# Interface edits in a minibinder against Mucin-6

The target is human Mucin-6 (MUC6).

Target sequence: GHCSLEGGSFVTTFDARPYRFHGTCTYILLQSPQLPEDGALMAVYDKSGVSHSETSLVAVVYLSRQDKIVISQDEVVTNNGEAKWLPYKTRNITVFRQTSTHLQMATSFGLELVVQLRPIFQAYVTVGPQFRGQTRGLCGNFNGDTTDDFTTSMGIAEGTASLFVDSWRAGNCPAALERETDPCS

Starting binder: GSEELFERAKELIDRAIYAARRGDFEEAKRLLDEAFKLIEEAARRGLDEELIEALRYAAKLVREGIEAGNPKLIRLALYILLIVYWEVERR

Here is the predicted structure of the unmutated complex.
Amino acid sequence: GHCSLEGGSFVTTFDARPYRFHGTCTYILLQSPQLPEDGALMAVYDKSGVSHSETSLVAVVYLSRQDKIVISQDEVVTNNGEAKWLPYKTRNITVFRQTSTHLQMATSFGLELVVQLRPIFQAYVTVGPQFRGQTRGLCGNFNGDTTDDFTTSMGIAEGTASLFVDSWRAGNCPAALERETDPCS
Amino acid sequence: GSEELFERAKELIDRAIYAARRGDFEEAKRLLDEAFKLIEEAARRGLDEELIEALRYAAKLVREGIEAGNPKLIRLALYILLIVYWEVERR
């Protein structure tokens, strides 16, 4: 299964459903019982410029009980915020420079992440067949059916990407409140 | 309780981060001052030391980022709070 996060907040799900959204929060890309230690993959978005209220990916984050890994435009950091030299290795995860422009996070549990740093920060998520039908988040549910890929965190299939994406916000994200604030305030 | 103080402190630091990102440094500093008070009160009540240290570090990074004009420190604080959030949600 393949999920991609490209350019101006474009996403293609594991079931090949494309969509675009505008947001400046952190969102859950992938949760699954196949990820060890309550693992989750998340994406951090921010404003990318002044035109068209565009937003873009600025970091991909993998969190579990054992591993806290942030891959950003600037650096790779762990739970204490300390920048790490590559290659960086834990028991189940290796993060390394694949090319001058790409980083890779390889895992023993069937998740692979490739991050393009330049010219545009983009991410490509690959999961093994054991994940089929067992994923949730922005990358969809990987069940071969695109009609329910917009399933919210409450289990409701939505017709619009914006409602679906907003349901997958992670953390205490005041940026959603800022987006809802009247510009005249 | 002490868990309410911890959650309030975390919320204040999040708000300070977003205020700093939009250039509202007076609001960010006000929020941080309040957050530090709540962090220290939560620490006195014996809340999980690891979580307390993470909040202290995030708040310190925002303050230093504002003072130095260094947005990388503010982004780092955001990542640390995300880690804290995820740790709490799993407990």
């Amino acid at each position: 299964g393949h999920c991609s996060l490209e350019g101006g907040s474009f996403v293609t799900t594991f079931d090949a459903r494309p969509y675009r959204f505008h947001g400046t929060c952190t969102y859950i890309l992938l949760q699954s019982p196949q990820l060890p230690e309550d693992g989750a993959l998340m994406a951090v978005y921010d404003k990318s410029g002044v035109s068209h209220s565009e937003t873009s990916l600025v970091a991909v984050v993998y969190l579990s009980r054992q591993d806290k890994i942030v891959i950003s435009q600037d650096e790779v950091v762990t739970n204490n915020g300390e920048a790490k030299w590559l290659p960086y290795k834990t028991r189940n995860i290796t993060v390394f420079r694949q090319t001058s422009t790409h980083l890779q996070m390889a895992t023993s549990f069937g998740l692979e992440l490739v991050v393009q740093l330049r010219p545009i920060f983009q991410a490509y998520v690959t999961v093994g067949p054991q994940f089929r039908g067992q994923t949730r988040g922005l990358c969809g549910n990987f069940n071969g059916d695109t009609t329910d890929d917009f399933t919210t965190s409450m289990g409701i299939a939505e017709g619009t990407a914006s409602l679906f994406v907003d349901s997958w916000r992670a953390g205490n994200c005041p940026a959603a409140l800022e987006r809802e604030t009247d510009p005249c305030s | 309780g002490s868990e309410e103080l911890f959650e309030r402190a975390k919320e204040l630091i999040d708000r300070a981060i977003y205020a700093a990102r939009r250039g509202d440094f007076e609001e960010a500093k006000r929020l941080l001052d309040e957050a530090f008070k709540l962090i220290e009160e939560a620490a006195r009540r014996g809340l999980d030391e690891e979580l307390i240290e993470a909040l202290r570090y995030a708040a310190k990074l925002v303050r230093e980022g504002i003072e130095a004009g260094n947005p990388k420190l503010i982004r780092l604080a955001l990542y640390i709070l995300l880690i804290v959030y995820w740790e709490v949600e799993r407990r």

All structures and binding changes described here are computational predictions, not laboratory measurements.

## 1. Tyr79Trp, Leu82Met, Glu89Asp

The variant carrying Tyr79Trp, Leu82Met and Glu89Asp, all in helix 4, is predicted to underperform the starting baseline. In that baseline, Tyr79 rests on target Ala59, Val70 and Ser72, Leu82 covers target Thr26, Met42 and Val61, and Glu89 has no stable partner. The variant cannot be placed reliably on the target, so its contacts are unknown, and it is dropped.

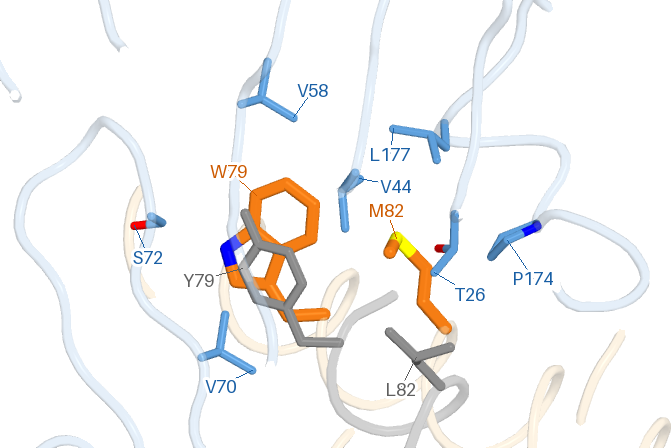
Tyr79Trp and Leu82Met, with old side chains gray, new ones orange and target residues, including Thr26, Val70 and Ser72, blue. In every panel, a dashed line is a polar contact in that particular model; the discussion ignores those that don't recur across predictions.

## 2. Leu78Arg, Tyr79Trp, Leu82Thr

With Leu78Arg, Tyr79Trp and Leu82Thr, the binder is a weaker predicted hit than the baseline. Leu78 has no consistent target contact to lose, but the other edits again alter side chains resting on largely nonpolar target strands. The new binding position is uncertain, and the baseline stays.

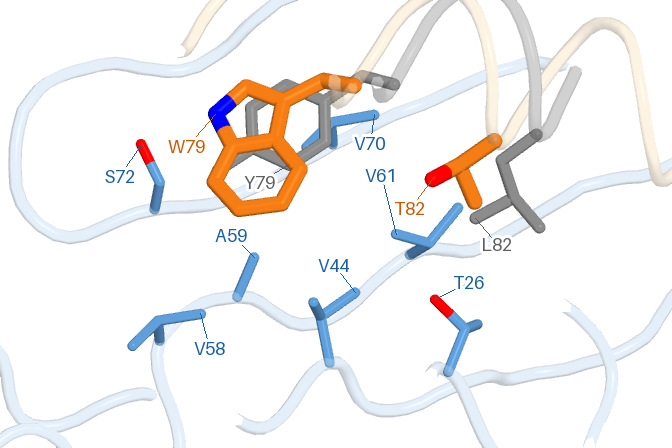
Tyr79Trp and Leu82Thr with target Thr26, Ala59, Val61 and Val70.

## 3. Ala54Glu, Leu82Thr

Relative to the baseline, the Ala54Glu and Leu82Thr variant is expected to bind far worse and is discarded. Ala54 in helix 3 lies outside the interface, and again no reliable pose emerges. Every variant so far replaces Leu82, which suggests that the starting pose depends on its hydrophobic contacts, although none isolates that position.

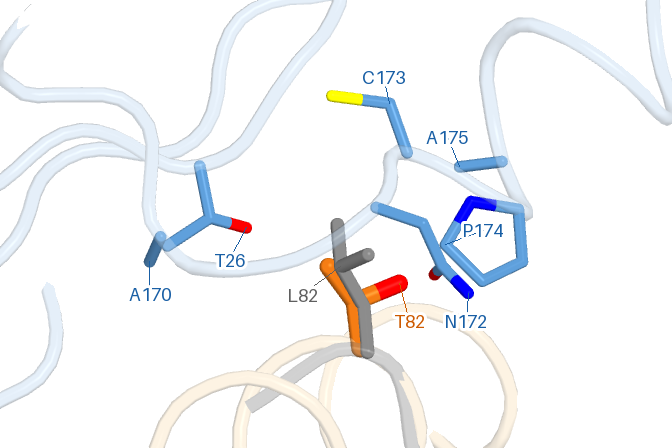
Leu82Thr, with the old binder overlaid on the new pose, and target Thr26, Ala170, Asn172 and Pro174.

## 4. Gly65Ala, Leu76Val, Ile80Leu

With Gly65Ala, Leu76Val and Ile80Leu, the binder ends up with far better predicted binding, and this variant becomes the baseline. In helix 4, position 76 trades target Gly81 for Val70 and Thr78, while the previously unengaged position 80 reaches target Lys68 and Val70. Position 65 stays off the interface, though alanine may stabilize helix 3.

The pose also shifts. Binder Tyr57 now lies against target Lys68 and Asn80, hydrogen bonding to the latter. Binder Arg21 loses its salt bridge to target Asp46, and binder Tyr79 leaves target Val70 and Ser72. A better nonpolar fit around target Val70 plausibly contributes, but no single edit can be credited.

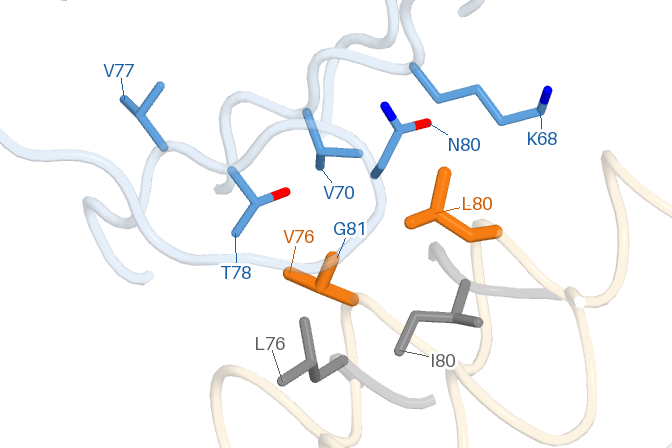
Ile80Leu and Leu76Val with target Lys68, Val70, Thr78 and Gly81.

## 5. Ile83Val

The predicted binding call for Ile83Val is a loss, so isoleucine stays. In the shifted pose, Ile83 in helix 4 sits against target Thr26, Met42 and Val61. The shorter valine keeps Met42 but exchanges the others for target Leu63. Binder Leu82 and Trp86 also lose target Pro174 and Gly171, respectively, although the salt bridge from binder Arg21 returns. In this background, isoleucine's extra reach appears useful.

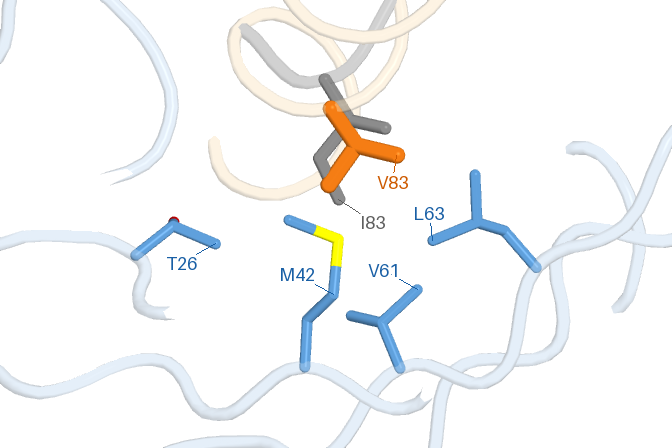
Ile83Val with target Thr26, Met42, Val61 and Leu63.

## 6. Arg15Ser, Val84Asp, Glu87Gln

Modelled binding after Arg15Ser, Val84Asp and Glu87Gln is far weaker, and the edits are dropped. Position 15 in helix 1 is unengaged either way. In helix 4, Asp84 loses valine's contact with target Lys68, while neutral Gln87 keeps target Leu63 but cannot form the salt bridge to Lys68. Binder Tyr57 also leaves target Lys68 and Asn80. The likely cost is that this lysine loses both nonpolar cover and its charge partner.

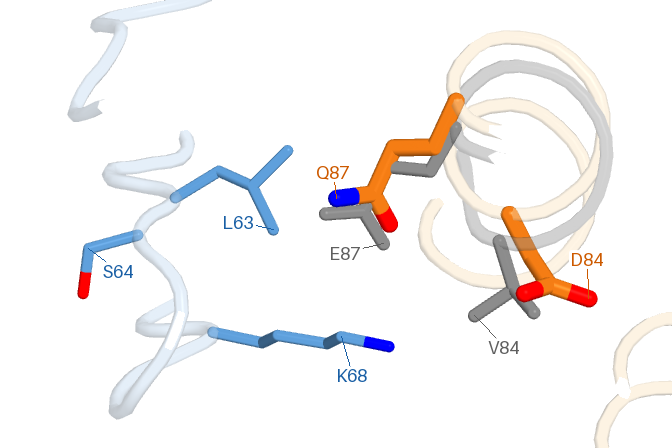
Glu87Gln and Val84Asp with target Leu63, Ser64 and Lys68.

## 7. Tyr79Trp, Leu82Gln

The pair Tyr79Trp and Leu82Gln is predicted to outperform the baseline slightly and is carried forward. Trp79 keeps tyrosine's contacts with target Val44, Val58 and Ala59 and extends to Val70 and Ser72. Position 82 gives up target Pro174 and Leu177 and only grazes Asn172. The larger ring may outweigh that loss. Tryptophan also appeared in variants 1 and 2, so its value seems to depend on the pose and accompanying edits.

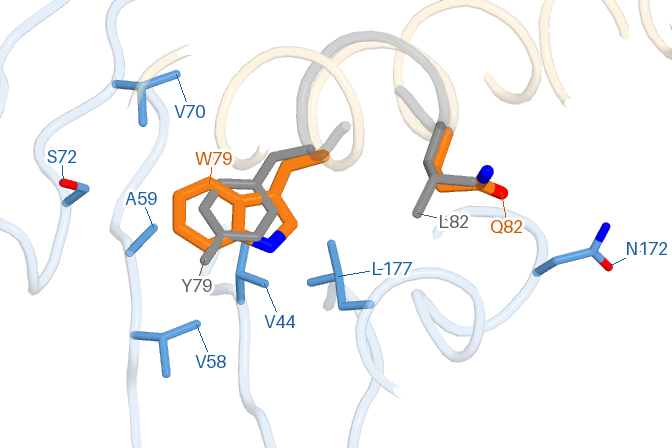
Tyr79Trp and Leu82Gln with target Val44, Val58, Ala59, Val70, Ser72 and Asn172.

## 8. Tyr18Glu, Tyr85Trp

The binder with Tyr18Glu and Tyr85Trp is a comparable predicted hit to the baseline, which is retained. Neither position 18 in helix 1 nor 85 in helix 4 engages the target consistently, before or after. Nearby changes may cancel: binder Ile83 trades target Thr26 for Leu63 and Lys68, while binder Val84 leaves that lysine.

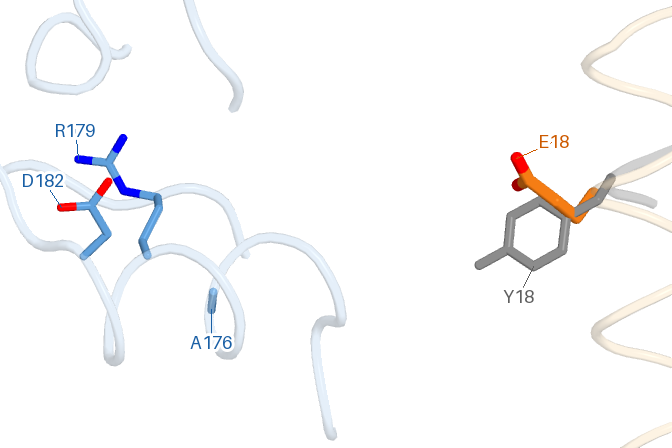
Tyr18Glu with target Ala176, Arg179 and Asp182.

## 9. Gln82Val, Ile83Val

Relative to the baseline, the Gln82Val and Ile83Val variant is expected to bind about the same and is not adopted. Val82 brushes target Thr26, Ala170, Asn172 and Pro174, while Val83 again exchanges target Thr26 and Val61 for Leu63. Unlike in variant 5, no net cost appears, perhaps because Val82 partly fills the space beside target Thr26.

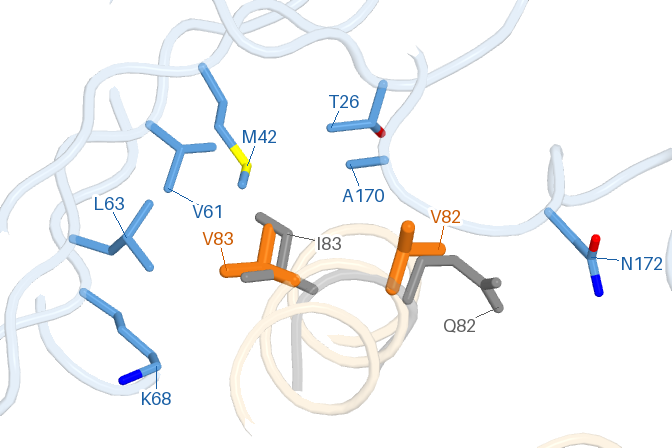
Ile83Val and Gln82Val with target Thr26, Met42, Leu63 and Ala170.

## 10. Lys37Glu, Leu78Arg, Gln82Val, Ile83Val

With Lys37Glu, Leu78Arg, Gln82Val and Ile83Val, predicted binding ends up about as good as before, and the baseline stands. The valines behave much as in variant 9, and position 37 in helix 2 stays off the interface. Arg78 newly reaches target Leu177, and binder Tyr18 and Arg21 engage the target around Glu180 and Thr181. These added contacts bring no evident benefit.

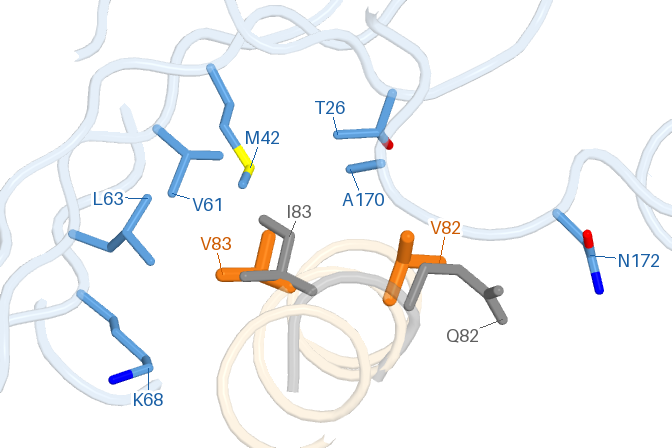
Ile83Val and Gln82Val with target Met42, Val61, Leu63 and Asn172.

## 11. Ala77Val, Leu78Ala

The computed binding call for Ala77Val and Leu78Ala is essentially no change, and neither is kept. Both helix 4 positions lack a lasting target contact before and after, which may explain their tolerance. Helix 1 gains contacts with target Glu178 and Thr181, while binder Trp79 loses target Val70.

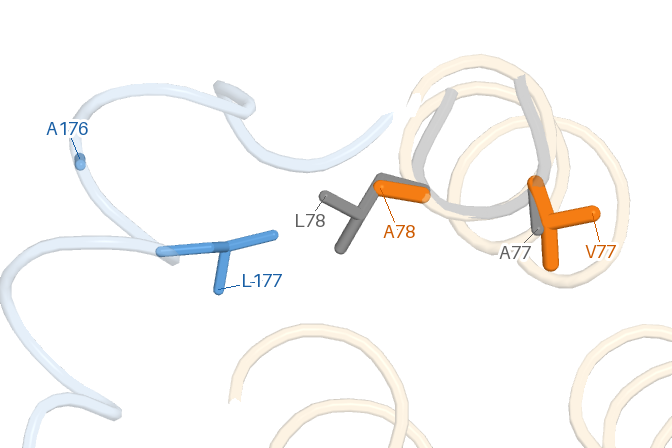
Leu78Ala and Ala77Val with target Ala176 and Leu177.

## 12. Tyr18Asp, Tyr57Trp, Leu73Val

Predicted binding after Tyr18Asp, Tyr57Trp and Leu73Val is weaker, leaving the baseline in place. Trp57 in helix 3 still lies against target Lys68 and Asn80 but lacks tyrosine's hydrogen bond to Asn80. Position 18 remains unengaged, and position 73 in helix 4 only skims the target either way. The pose shifts, separating binder Trp79, Leu80 and Ile83 from target Val70, Lys68 and Val61, respectively. The lost hydrogen bond is a plausible cause, though it is not isolated.

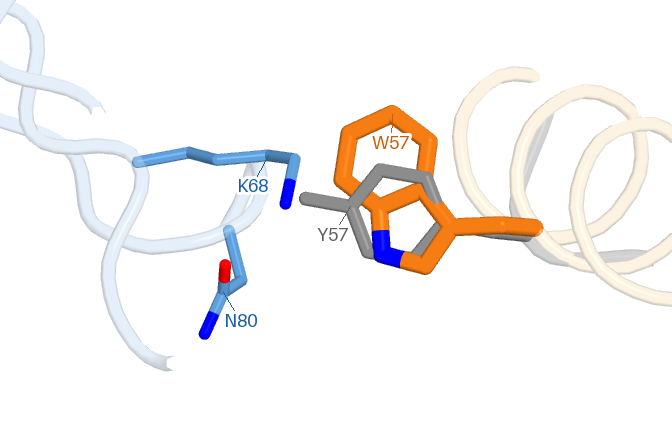
Tyr57Trp with target Lys68 and Asn80.

## 13. Gln82Val, Ile83Val, Tyr85Trp

The set Gln82Val, Ile83Val and Tyr85Trp is predicted to outperform the baseline slightly and replaces it. Position 82 moves its light contact from target Asn172 to Thr26 and Ala170. Val83 leaves target Thr26 and Val61, keeps Met42 and adds Leu63 and Lys68. Only Tyr85Trp distinguishes this variant from variant 9, yet neither ring holds a target contact, and the edit brought no gain in variant 8. The contacts do not clearly explain this small advantage.

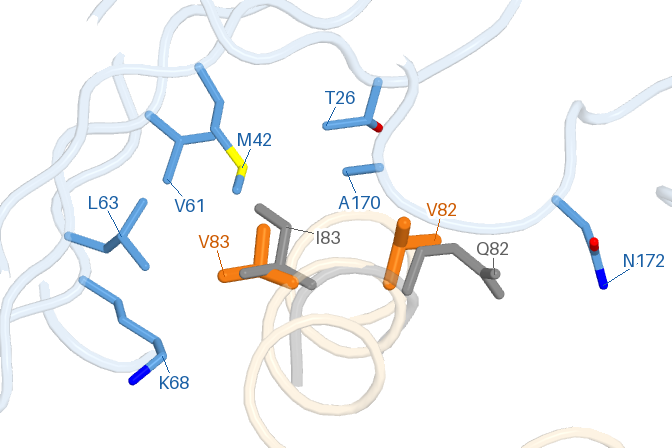
Ile83Val and Gln82Val with target Thr26, Met42, Leu63, Lys68 and Ala170.

## 14. Tyr18Phe, Arg75Asn

With Tyr18Phe and Arg75Asn, the binder is a comparable predicted hit, and the baseline is kept. Tyr18 now rests against target Leu177 and Glu178, and phenylalanine does the same, suggesting that the hydroxyl is dispensable. Asn75 in helix 4 reduces a salt bridge with target Asp74 to a glancing contact, with no evident net penalty.

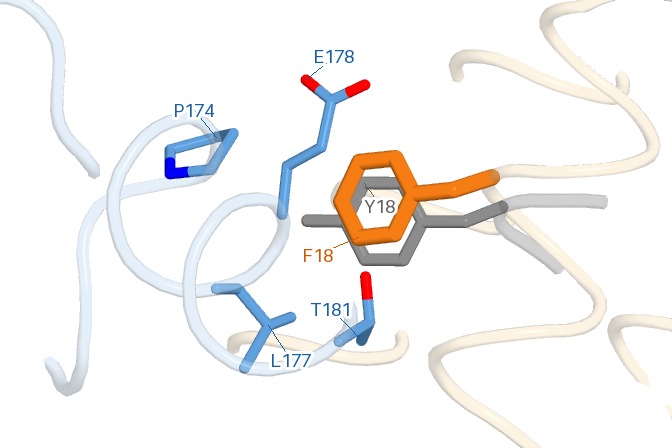
Tyr18Phe with target Pro174, Leu177, Glu178 and Thr181.

## Final design and target preferences

Variant 13 is the best design overall, with a confidently modelled interface and far better predicted binding than the start. It carries Gly65Ala, Leu76Val, Tyr79Trp, Ile80Leu, Leu82Val, Ile83Val and Tyr85Trp.

Final binder: GSEELFERAKELIDRAIYAARRGDFEEAKRLLDEAFKLIEEAARRGLDEELIEALRYAAKLVREAIEAGNPKLIRVALWLLVVVWWEVERR

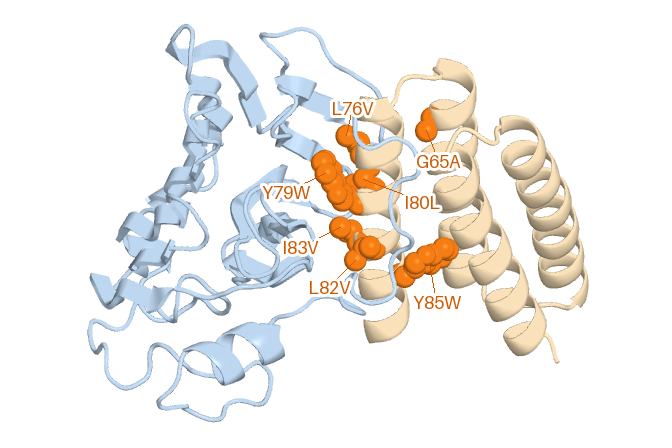
The final complex, with the target pale blue, the binder pale orange and side chains that differ from the start as orange spheres.

The predictions favor a nonpolar face of helix 4 laid across the target's strands. Aliphatic side chains suit binder positions 76, 80, 83 and 84, which together cover target Met42, Leu63, Lys68, Val70 and Thr78. In this pose, a large aromatic at binder position 79 spans the patch around target Val44, Ala59 and Val70, while the unedited binder Trp86 covers target Ile28, Met42 and Ala170. Around target Lys68, the predictions favor nonpolar cover, a salt bridge from binder Glu87, and a tyrosine at binder position 57 that also hydrogen bonds to target Asn80.

They disfavor combining an acid at binder position 84 with a neutral residue at 87, shortening Ile83 on its own and, more tentatively, replacing Tyr57. Position 82 appears sensitive in the starting pose but tolerant after the shift. Extra contacts with the target's Leu177 to Thr181 segment and the salt bridge to target Asp74 seem to add little to predicted binding.